The target is an EfeO-type cupredoxin-like domain-containing protein from Actinomycetes.

Target sequence: MKPGAMVTVVNQDPVAHTVTAESGSGFDSGTINGNASGMFTAPTTPGTYRYICIFHSQMHGVLTVSP

Starting nanobody (VHH), numbered sequentially along the chain: EVQLVESGGGLVQPGGSLRLSCAASGRTSSLGGMAWFRQAPGQEREFVAGINLIDGRTLYADSVRGRFTNSRDNSKNTLYLQMNSLRAEDTAVYYCAAESPFVIRGGGYYEQDYYWGQGTLVTVSS

Modelled complex:
Amino acid sequence: MKPGAMVTVVNQDPVAHTVTAESGSGFDSGTINGNASGMFTAPTTPGTYRYICIFHSQMHGVLTVSP
Amino acid sequence: EVQLVESGGGLVQPGGSLRLSCAASGRTSSLGGMAWFRQAPGQEREFVAGINLIDGRTLYADSVRGRFTNSRDNSKNTLYLQMNSLRAEDTAVYYCAAESPFVIRGGGYYEQDYYWGQGTLVTVSS
Repeated sequence: MKPGAMVTVVNQDPVAHTVTAESGSGFDSGTINGNASGMFTAPTTPGTYRYICIFHSQMHGVLTVSP
Repeated sequence: EVQLVESGGGLVQPGGSLRLSCAASGRTSSLGGMAWFRQAPGQEREFVAGINLIDGRTLYADSVRGRFTNSRDNSKNTLYLQMNSLRAEDTAVYYCAAESPFVIRGGGYYEQDYYWGQGTLVTVSS
């Protein structure tokens, strides 16, 4: 995705989740309640960014920002 | 699968106004958000304004808050950017973008698709 992209998130699970960057200055959707939506802004610097759900330590992914 | 066509750019004096339009066509029913970005020469493309198509929430970059307004028509296929109180630093090519939403399901994360228009030039000059 491009730097600074707005990312809409749809949580189709009945429980709350987040999309939270593991780095301290990264992105954070905040809490997205079950069956609700949220958003976050992608980083402005190209690179790869690990993210997690702060409620579920086994949930993780990697966001790739390309110039 | 989704095509975006921007229009409405042009030359305007500082303090002036412009309204940009972005027409979306194709598989628009799967879109979760639409946004405006801008890119000045020699600069990185930056977020300007966005709208969550699911819940209607809007987000603005700090540099444009209070001056620019996102809106869309009743068909939900056209996104507008009303730009007021324009400044020289607003000069850029403005891009419309659209996205399928990032999905959380079954405790997992699923990728989005992202679509871009061709851009429309806005020049603010006295």

All structures and effects described here are model predictions, and none has been tested experimentally.

## Candidate 1: Y109I

Binder Y109, in CDR3, packs against target V19, Y51, M59 and H60 and hydrogen-bonds to the backbone of T18 and C53. Predicted affinity following Y109I is essentially unchanged from the parent, the best design so far. Isoleucine keeps only the contacts with target Y51 and M59. New contacts from binder F102 and E111 may offset the loss. The starting design remains the parent.

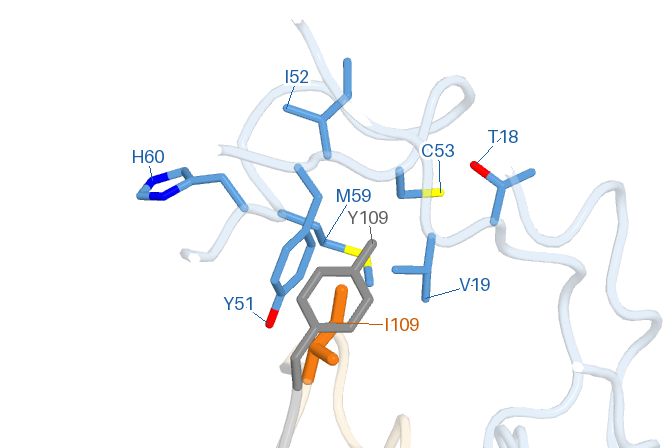
Y109I beside target V19, Y51, M59 and H60, with the old side chain gray, the new one orange and target residues blue. These views use one predicted model apiece and draw its polar contacts as dashes; a bond that most other predictions lack is treated as absent in the text.

## Candidate 2: Y109W

Y109W replaces the same tyrosine with a larger aromatic residue. The variant is predicted to be about as good a binder as the parent. Tryptophan packs against target V19, Y51, C53 and M59 and hydrogen-bonds to the H60 backbone. This patch seems to accept different hydrophobic shapes without rewarding extra bulk. The substitution is not kept.

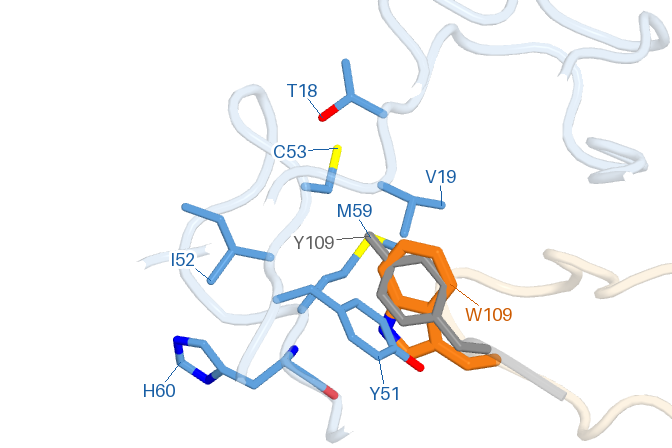
Y109W beside target V19, Y51, C53, M59 and H60.

## Candidate 3: L59W, G106S, Y109W

Y109W is combined with substitutions at binder L59, which grazes target M39 and T41 from CDR2, and G106, whose backbone hydrogen-bonds to target D13. The combination appears detrimental to predicted binding and is dropped. The model cannot place the variant reliably. Because Y109W alone is tolerated, suspicion falls on L59W, G106S or an interaction among the three.

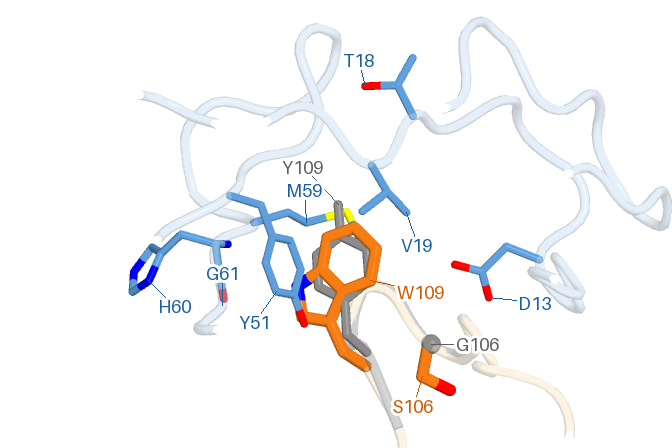
Y109W and G106S with target residues including D13, V19, Y51 and M59.

## Candidate 4: G33V, I51L

Binder G33, in CDR1, lies at the edge of contact with target M6 and T8, and I51, in CDR2, just reaches M6. According to the structural model, G33V with I51L leaves binding about the same. Valine now packs against target M6, V7 and T8, while L51 stays peripheral. Binder E99 loses its hydrogen bonds to T8 and I54 leaves target S37, which may cancel the added packing. The parent stands.

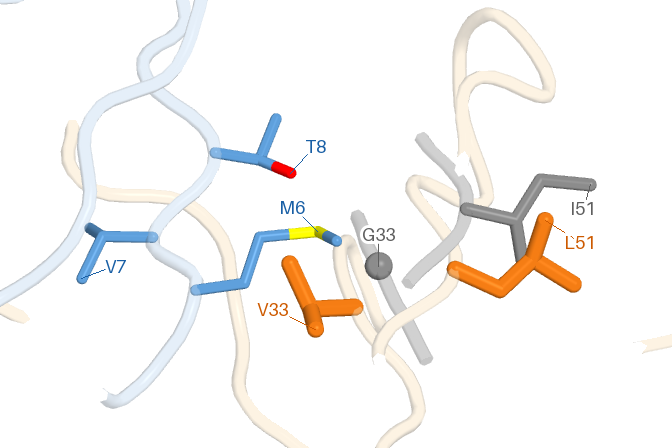
G33V and I51L near target M6, V7 and T8.

## Candidate 5: F102L

Binder F102, in CDR3, pairs its backbone with target T8 and V10 and rests its ring against V7, V9, V19 and Y51. With F102L, the binder is expected to bind more strongly. Leucine preserves the backbone pairing but packs only against target V9. The contacts do not explain the gain, although a smaller hydrophobic side chain may sit more easily beside the paired strand. This candidate becomes the parent.

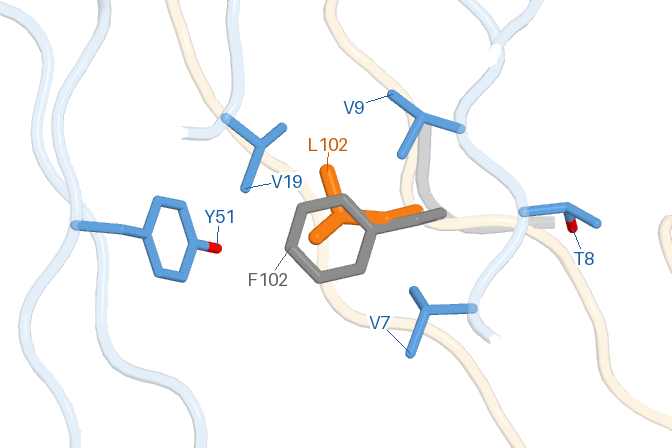
F102L with target V7, T8, V9, V19 and Y51.

## Candidate 6: G32L, E99R, I104Y

Binder G32, in CDR1, is barely in reach of target T8. In CDR3, E99 packs against target V7 and T8 and hydrogen-bonds to T8, while I104 packs against V9, N11 and H17 and pairs its backbone with V10 and Q12. Predicted affinity following the three substitutions is far lower, and no reliable pose emerges. All add bulk along the same stretch of target, and E99R also reverses a charge. Crowding is plausible, but no single substitution can be blamed. None is kept.

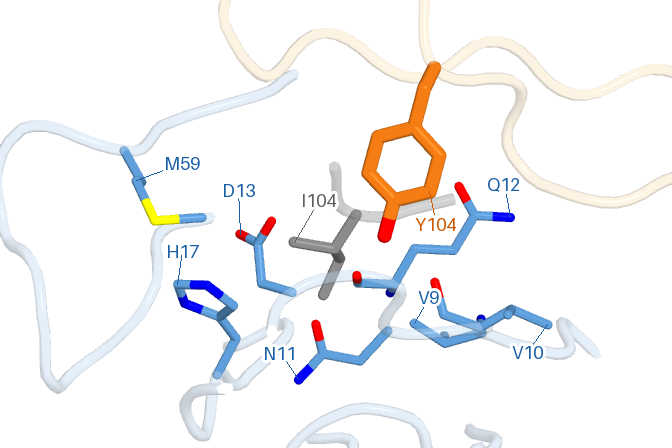
I104Y near target V9, N11 and H17, with the variant laid onto the parent's pose.

## Candidate 7: R105P, Y109T, Y114Q

All three positions lie in CDR3. Binder R105 packs against and hydrogen-bonds to target Q12, Y109 covers the patch around V19, Y51 and M59, and Y114 rests on A5. The variant is a better predicted binder than the parent and replaces it.

Proline packs against target D13 and M59, T109 lies loosely near V62 and T64, and Q114 contacts M1. Binder L102 gains target V19 and Y51, and I104 gains V19, both previously covered by Y109. The loop seems to have rearranged, perhaps helped by proline's rigidity and the removal of the ring at 109, though this candidate cannot separate their effects.

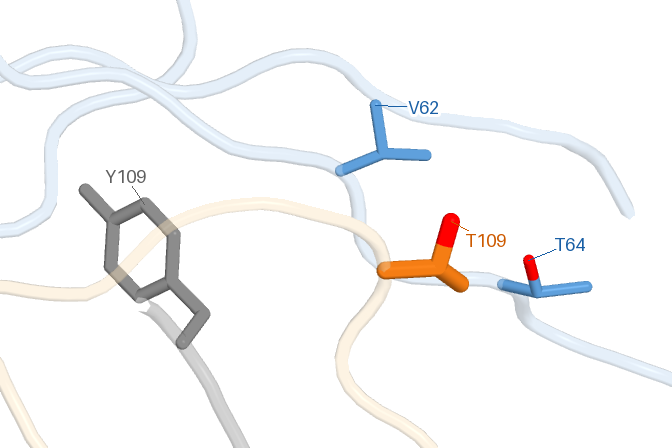
Y109T near target V62 and T64, with the old binder laid onto the new pose.

## Candidate 8: M34L, Q114Y

Binder M34, in CDR1, makes only marginal contact with target M6, and Q114 packs against M1. M34L with Q114Y, which restores the starting tyrosine, appears beneficial to predicted binding. L34 remains marginal, whereas Y114 packs against target M1 and K2 and hydrogen-bonds to the K2 backbone. A ring that covers more of the target's N-terminus is the likelier cause, but a contribution from M34L cannot be excluded. Both are carried forward.

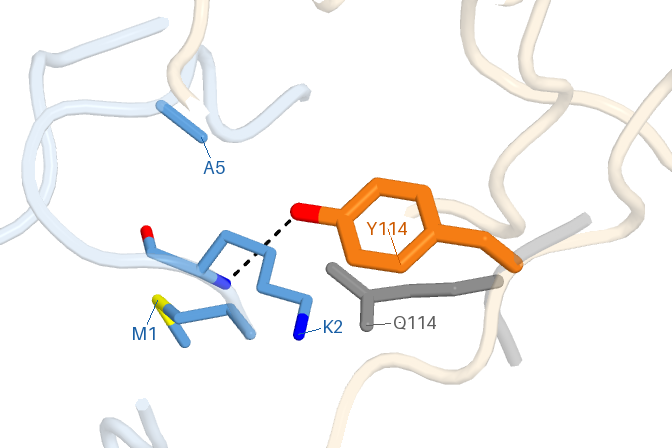
Q114Y with target M1, K2 and A5.

## Candidate 9: G107S

Binder G107, in CDR3, only brushes target H60. According to the model, G107S has little effect on binding. Serine is just as peripheral and forms no new contact, so the position seems to have room for a small side chain but little use for it. The parent is retained.

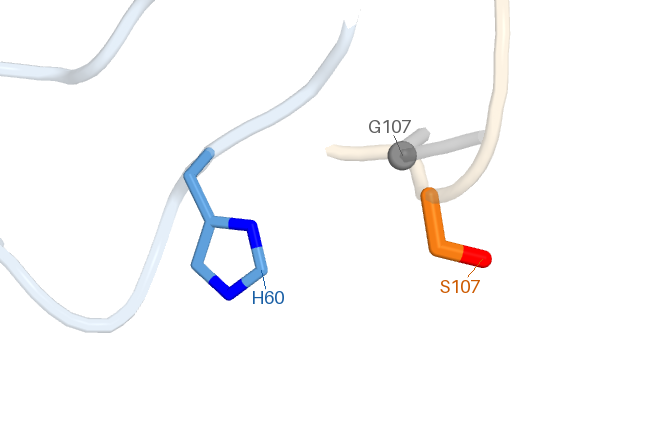
G107S near target H60.

## Candidate 10: P105R

Binder P105 packs against target D13 and M59. If it reverts to arginine, the binder is expected to bind much less strongly. R105 packs against target Q12 instead, and binder G106 and G107 hydrogen-bond to D13 as in the starting design. Meanwhile, binder L102 loses target Y51 and I104 loses N11. Proline probably holds the rearranged loop in shape, a role that the regained hydrogen bonds do not replace. P105 stays.

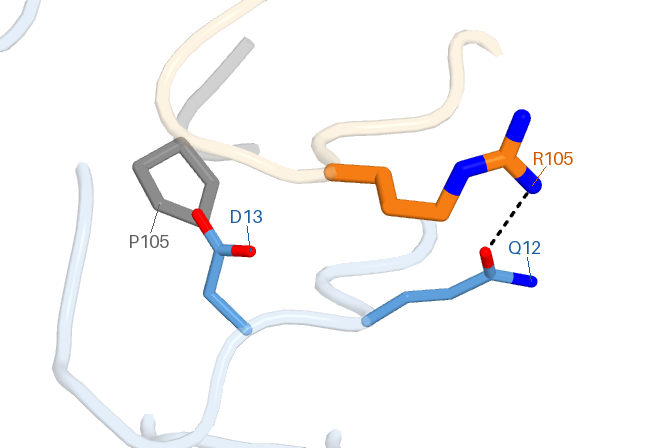
P105R with target Q12 and D13, with the old binder laid onto the new pose.

## Candidate 11: G108S

Binder G108, in CDR3, forms a backbone hydrogen bond with the backbone of target V62. Predicted affinity following G108S is lower. That bond survives, but binder Y114 loses its hold on target K2. Glycine may allow a backbone conformation that serine strains, with effects further along the loop, though the local contacts show no cause. The parent is unchanged.

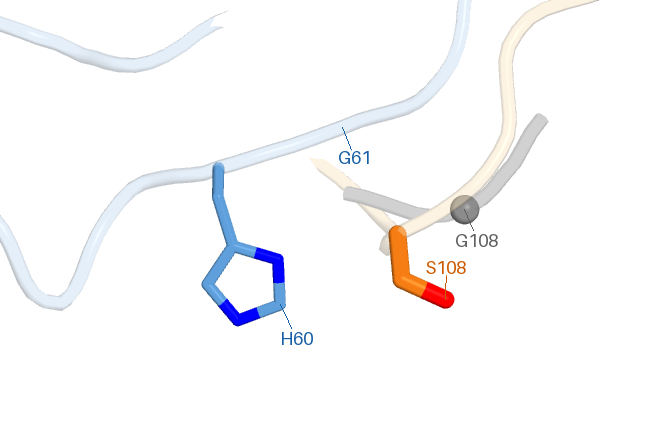
G108S near target H60 and G61.

## Candidate 12: E99N, P105R, G107S

Binder E99 hydrogen-bonds to the side chain and backbone of target T8, P105 rests on D13 and M59, and G107 skirts H60. The variant is predicted to be a far worse binder than the parent and is set aside. N99 hydrogen-bonds to the target M6 backbone, R105 turns to Q12, and S107 grazes M59. The framework's F47 also loses target G4 and A5. Since P105R alone causes a large drop, it could account for this one without E99N.

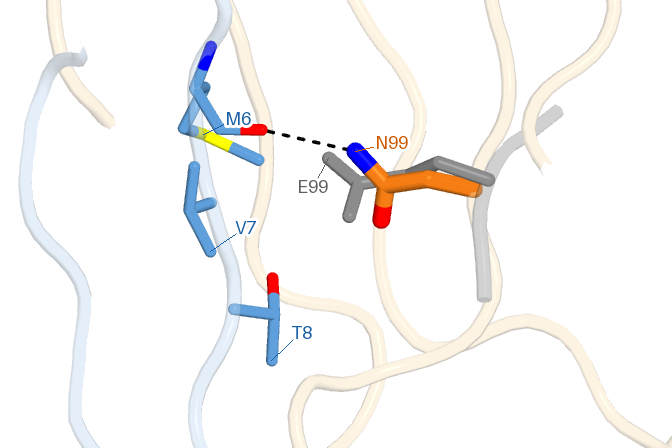
E99N with target M6, V7 and T8.

## Candidate 13: Y110W

Binder Y110, in CDR3, packs against target M1 and L63 and pairs its backbone with V62 and T64. Y110W appears to improve predicted binding and gives the new parent. Tryptophan keeps these contacts and also reaches target V7, probably filling the hydrophobic space between V7 and L63 more completely. Binder E99 loses its hydrogen bonds to T8, which suggests that they are dispensable here.

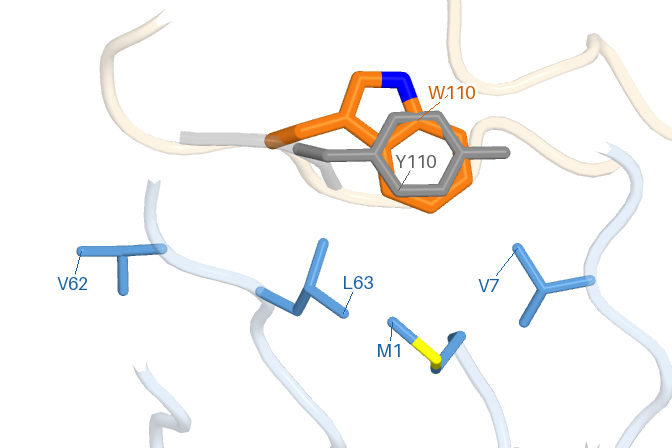
Y110W with target M1, V7, V62 and L63.

## Candidate 14: Q112S

Binder Q112, in CDR3, packs against target M1. According to the structural model, Q112S greatly decreases binding. Serine leaves M1 and hydrogen-bonds to the backbone of target T64 and S66, and binder E99 regains its bonds to T8. However, binder F47, N52 and E111 lose target G4, T8 and T64, respectively. Glutamine's longer side chain may help seat M1 and the wider interface in a way that extra hydrogen bonds cannot. Q112 is retained.

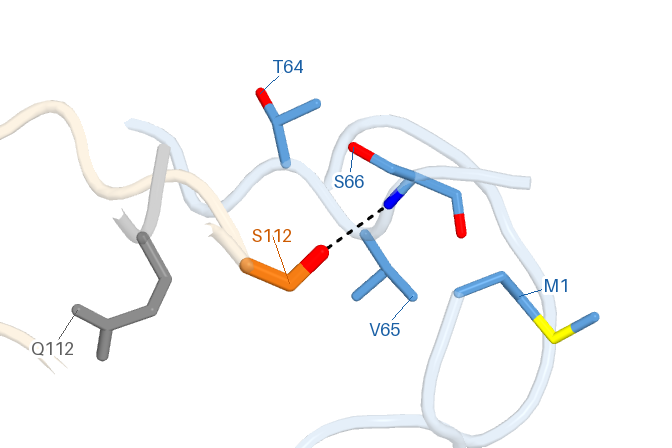
Q112S with target M1, T64, V65 and S66.

## Candidate 15: E99N, P105R

In the current parent, binder E99 only skims target M6, while P105 still packs against D13 and M59. With E99N and P105R, the binder is expected to bind far less strongly, and the model finds no dependable pose. The result is consistent with a need for proline even when W110 is present, although the part played by E99N is unresolved. The pair is not kept.

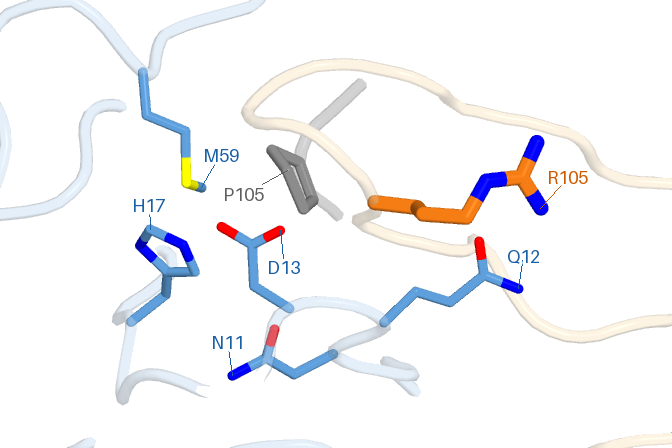
P105R near target Q12, D13 and M59, with the variant laid onto the parent's pose.

## Candidate 16: E99N, Q112S

This candidate changes binder E99, at the fringe of target M6, and Q112, which lies against M1. Predicted affinity following the pair is far lower. N99 hydrogen-bonds to the target M6 backbone and S112 to the backbone of T64 and S66. Packing is lost between binder F37 and target K2, F47 and G4, and T109 and V62. As with Q112S alone, new polar contacts apparently fail to compensate for lost packing. The parent stands.

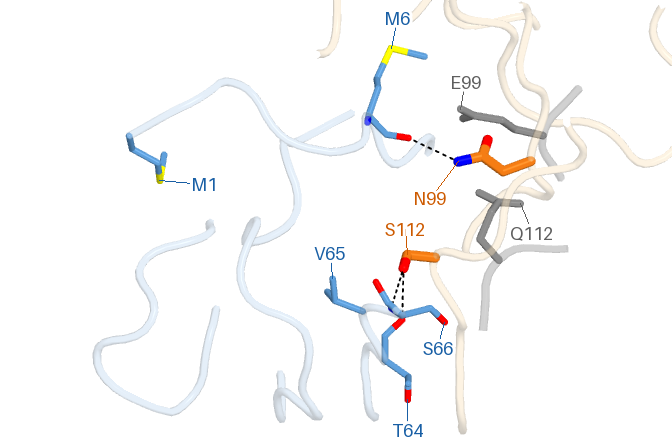
Q112S and E99N with target M1, M6, T64 and S66.

## Candidate 17: E99N, P105R, Q112S

Here all three substitutions are combined, altering the binder residues next to target M6, D13 and M59, and M1. The variant is a far worse predicted binder than the parent, with no credible placement on the target. P105R and Q112S are each strongly unfavorable alone, so their combined loss of packing is a likely explanation. The variant is discarded.

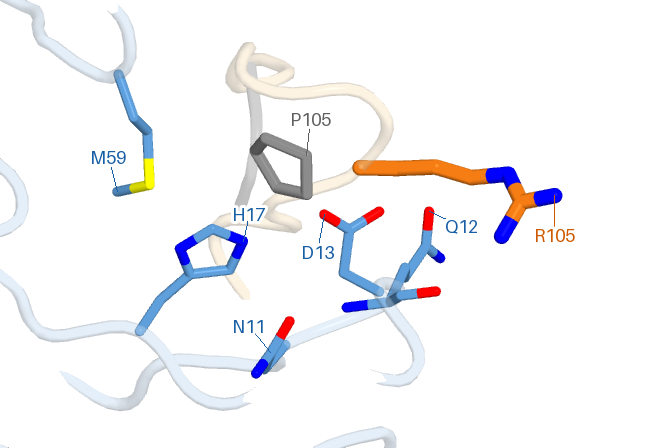
P105R beside target Q12, D13 and M59, with the triple variant laid onto the parent's pose.

## Final design and target preferences

The best design is candidate 13, which differs from the start by M34L, F102L, R105P, Y109T and Y110W. It is predicted to bind far better than the starting nanobody, and its interface is modelled with confidence.

Final sequence: EVQLVESGGGLVQPGGSLRLSCAASGRTSSLGGLAWFRQAPGQEREFVAGINLIDGRTLYADSVRGRFTNSRDNSKNTLYLQMNSLRAEDTAVYYCAAESPLVIPGGGTWEQDYYWGQGTLVTVSS

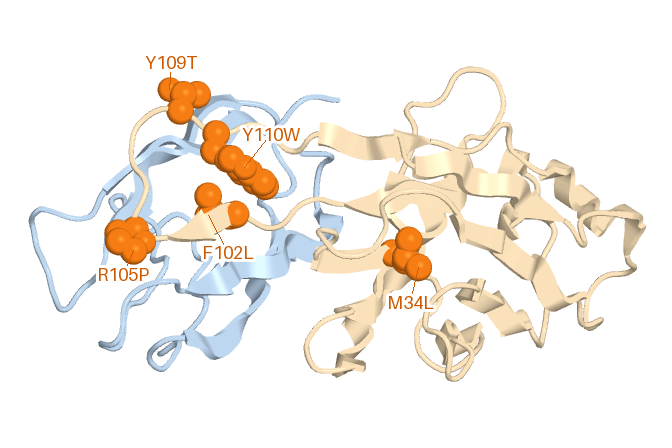
The final complex, with the target pale blue, the binder pale orange and the side chains that differ from the start as orange spheres.

The predictions favor a CDR3 that pairs its backbone with two stretches of the target: binder L102 and I104 with target T8, V10 and Q12, and binder G108 and W110 with target V62 and T64. Aliphatic side chains at 102 and 104 cover target V9 and V19, with leucine preferred to phenylalanine at 102. Position 105 favors proline against target D13 and M59, position 108 favors glycine, and a small threonine suffices at 109 in this arrangement. Position 110 favors a large aromatic residue against target M1, V7 and L63.

The target's N-terminal segment is held by binder Q112 and Y114 and by the framework aromatics F37, F47 and W116. CDR2 adds contacts around target S37, M39 and T41.

The predictions argue against arginine at 105 in the rearranged loop, serine at 108 or 112, and simultaneous enlargement of 32, 99 and 104. Extra hydrogen bonds are a poor guide on this target, since several variants gain them while losing packing and are predicted to bind much more weakly.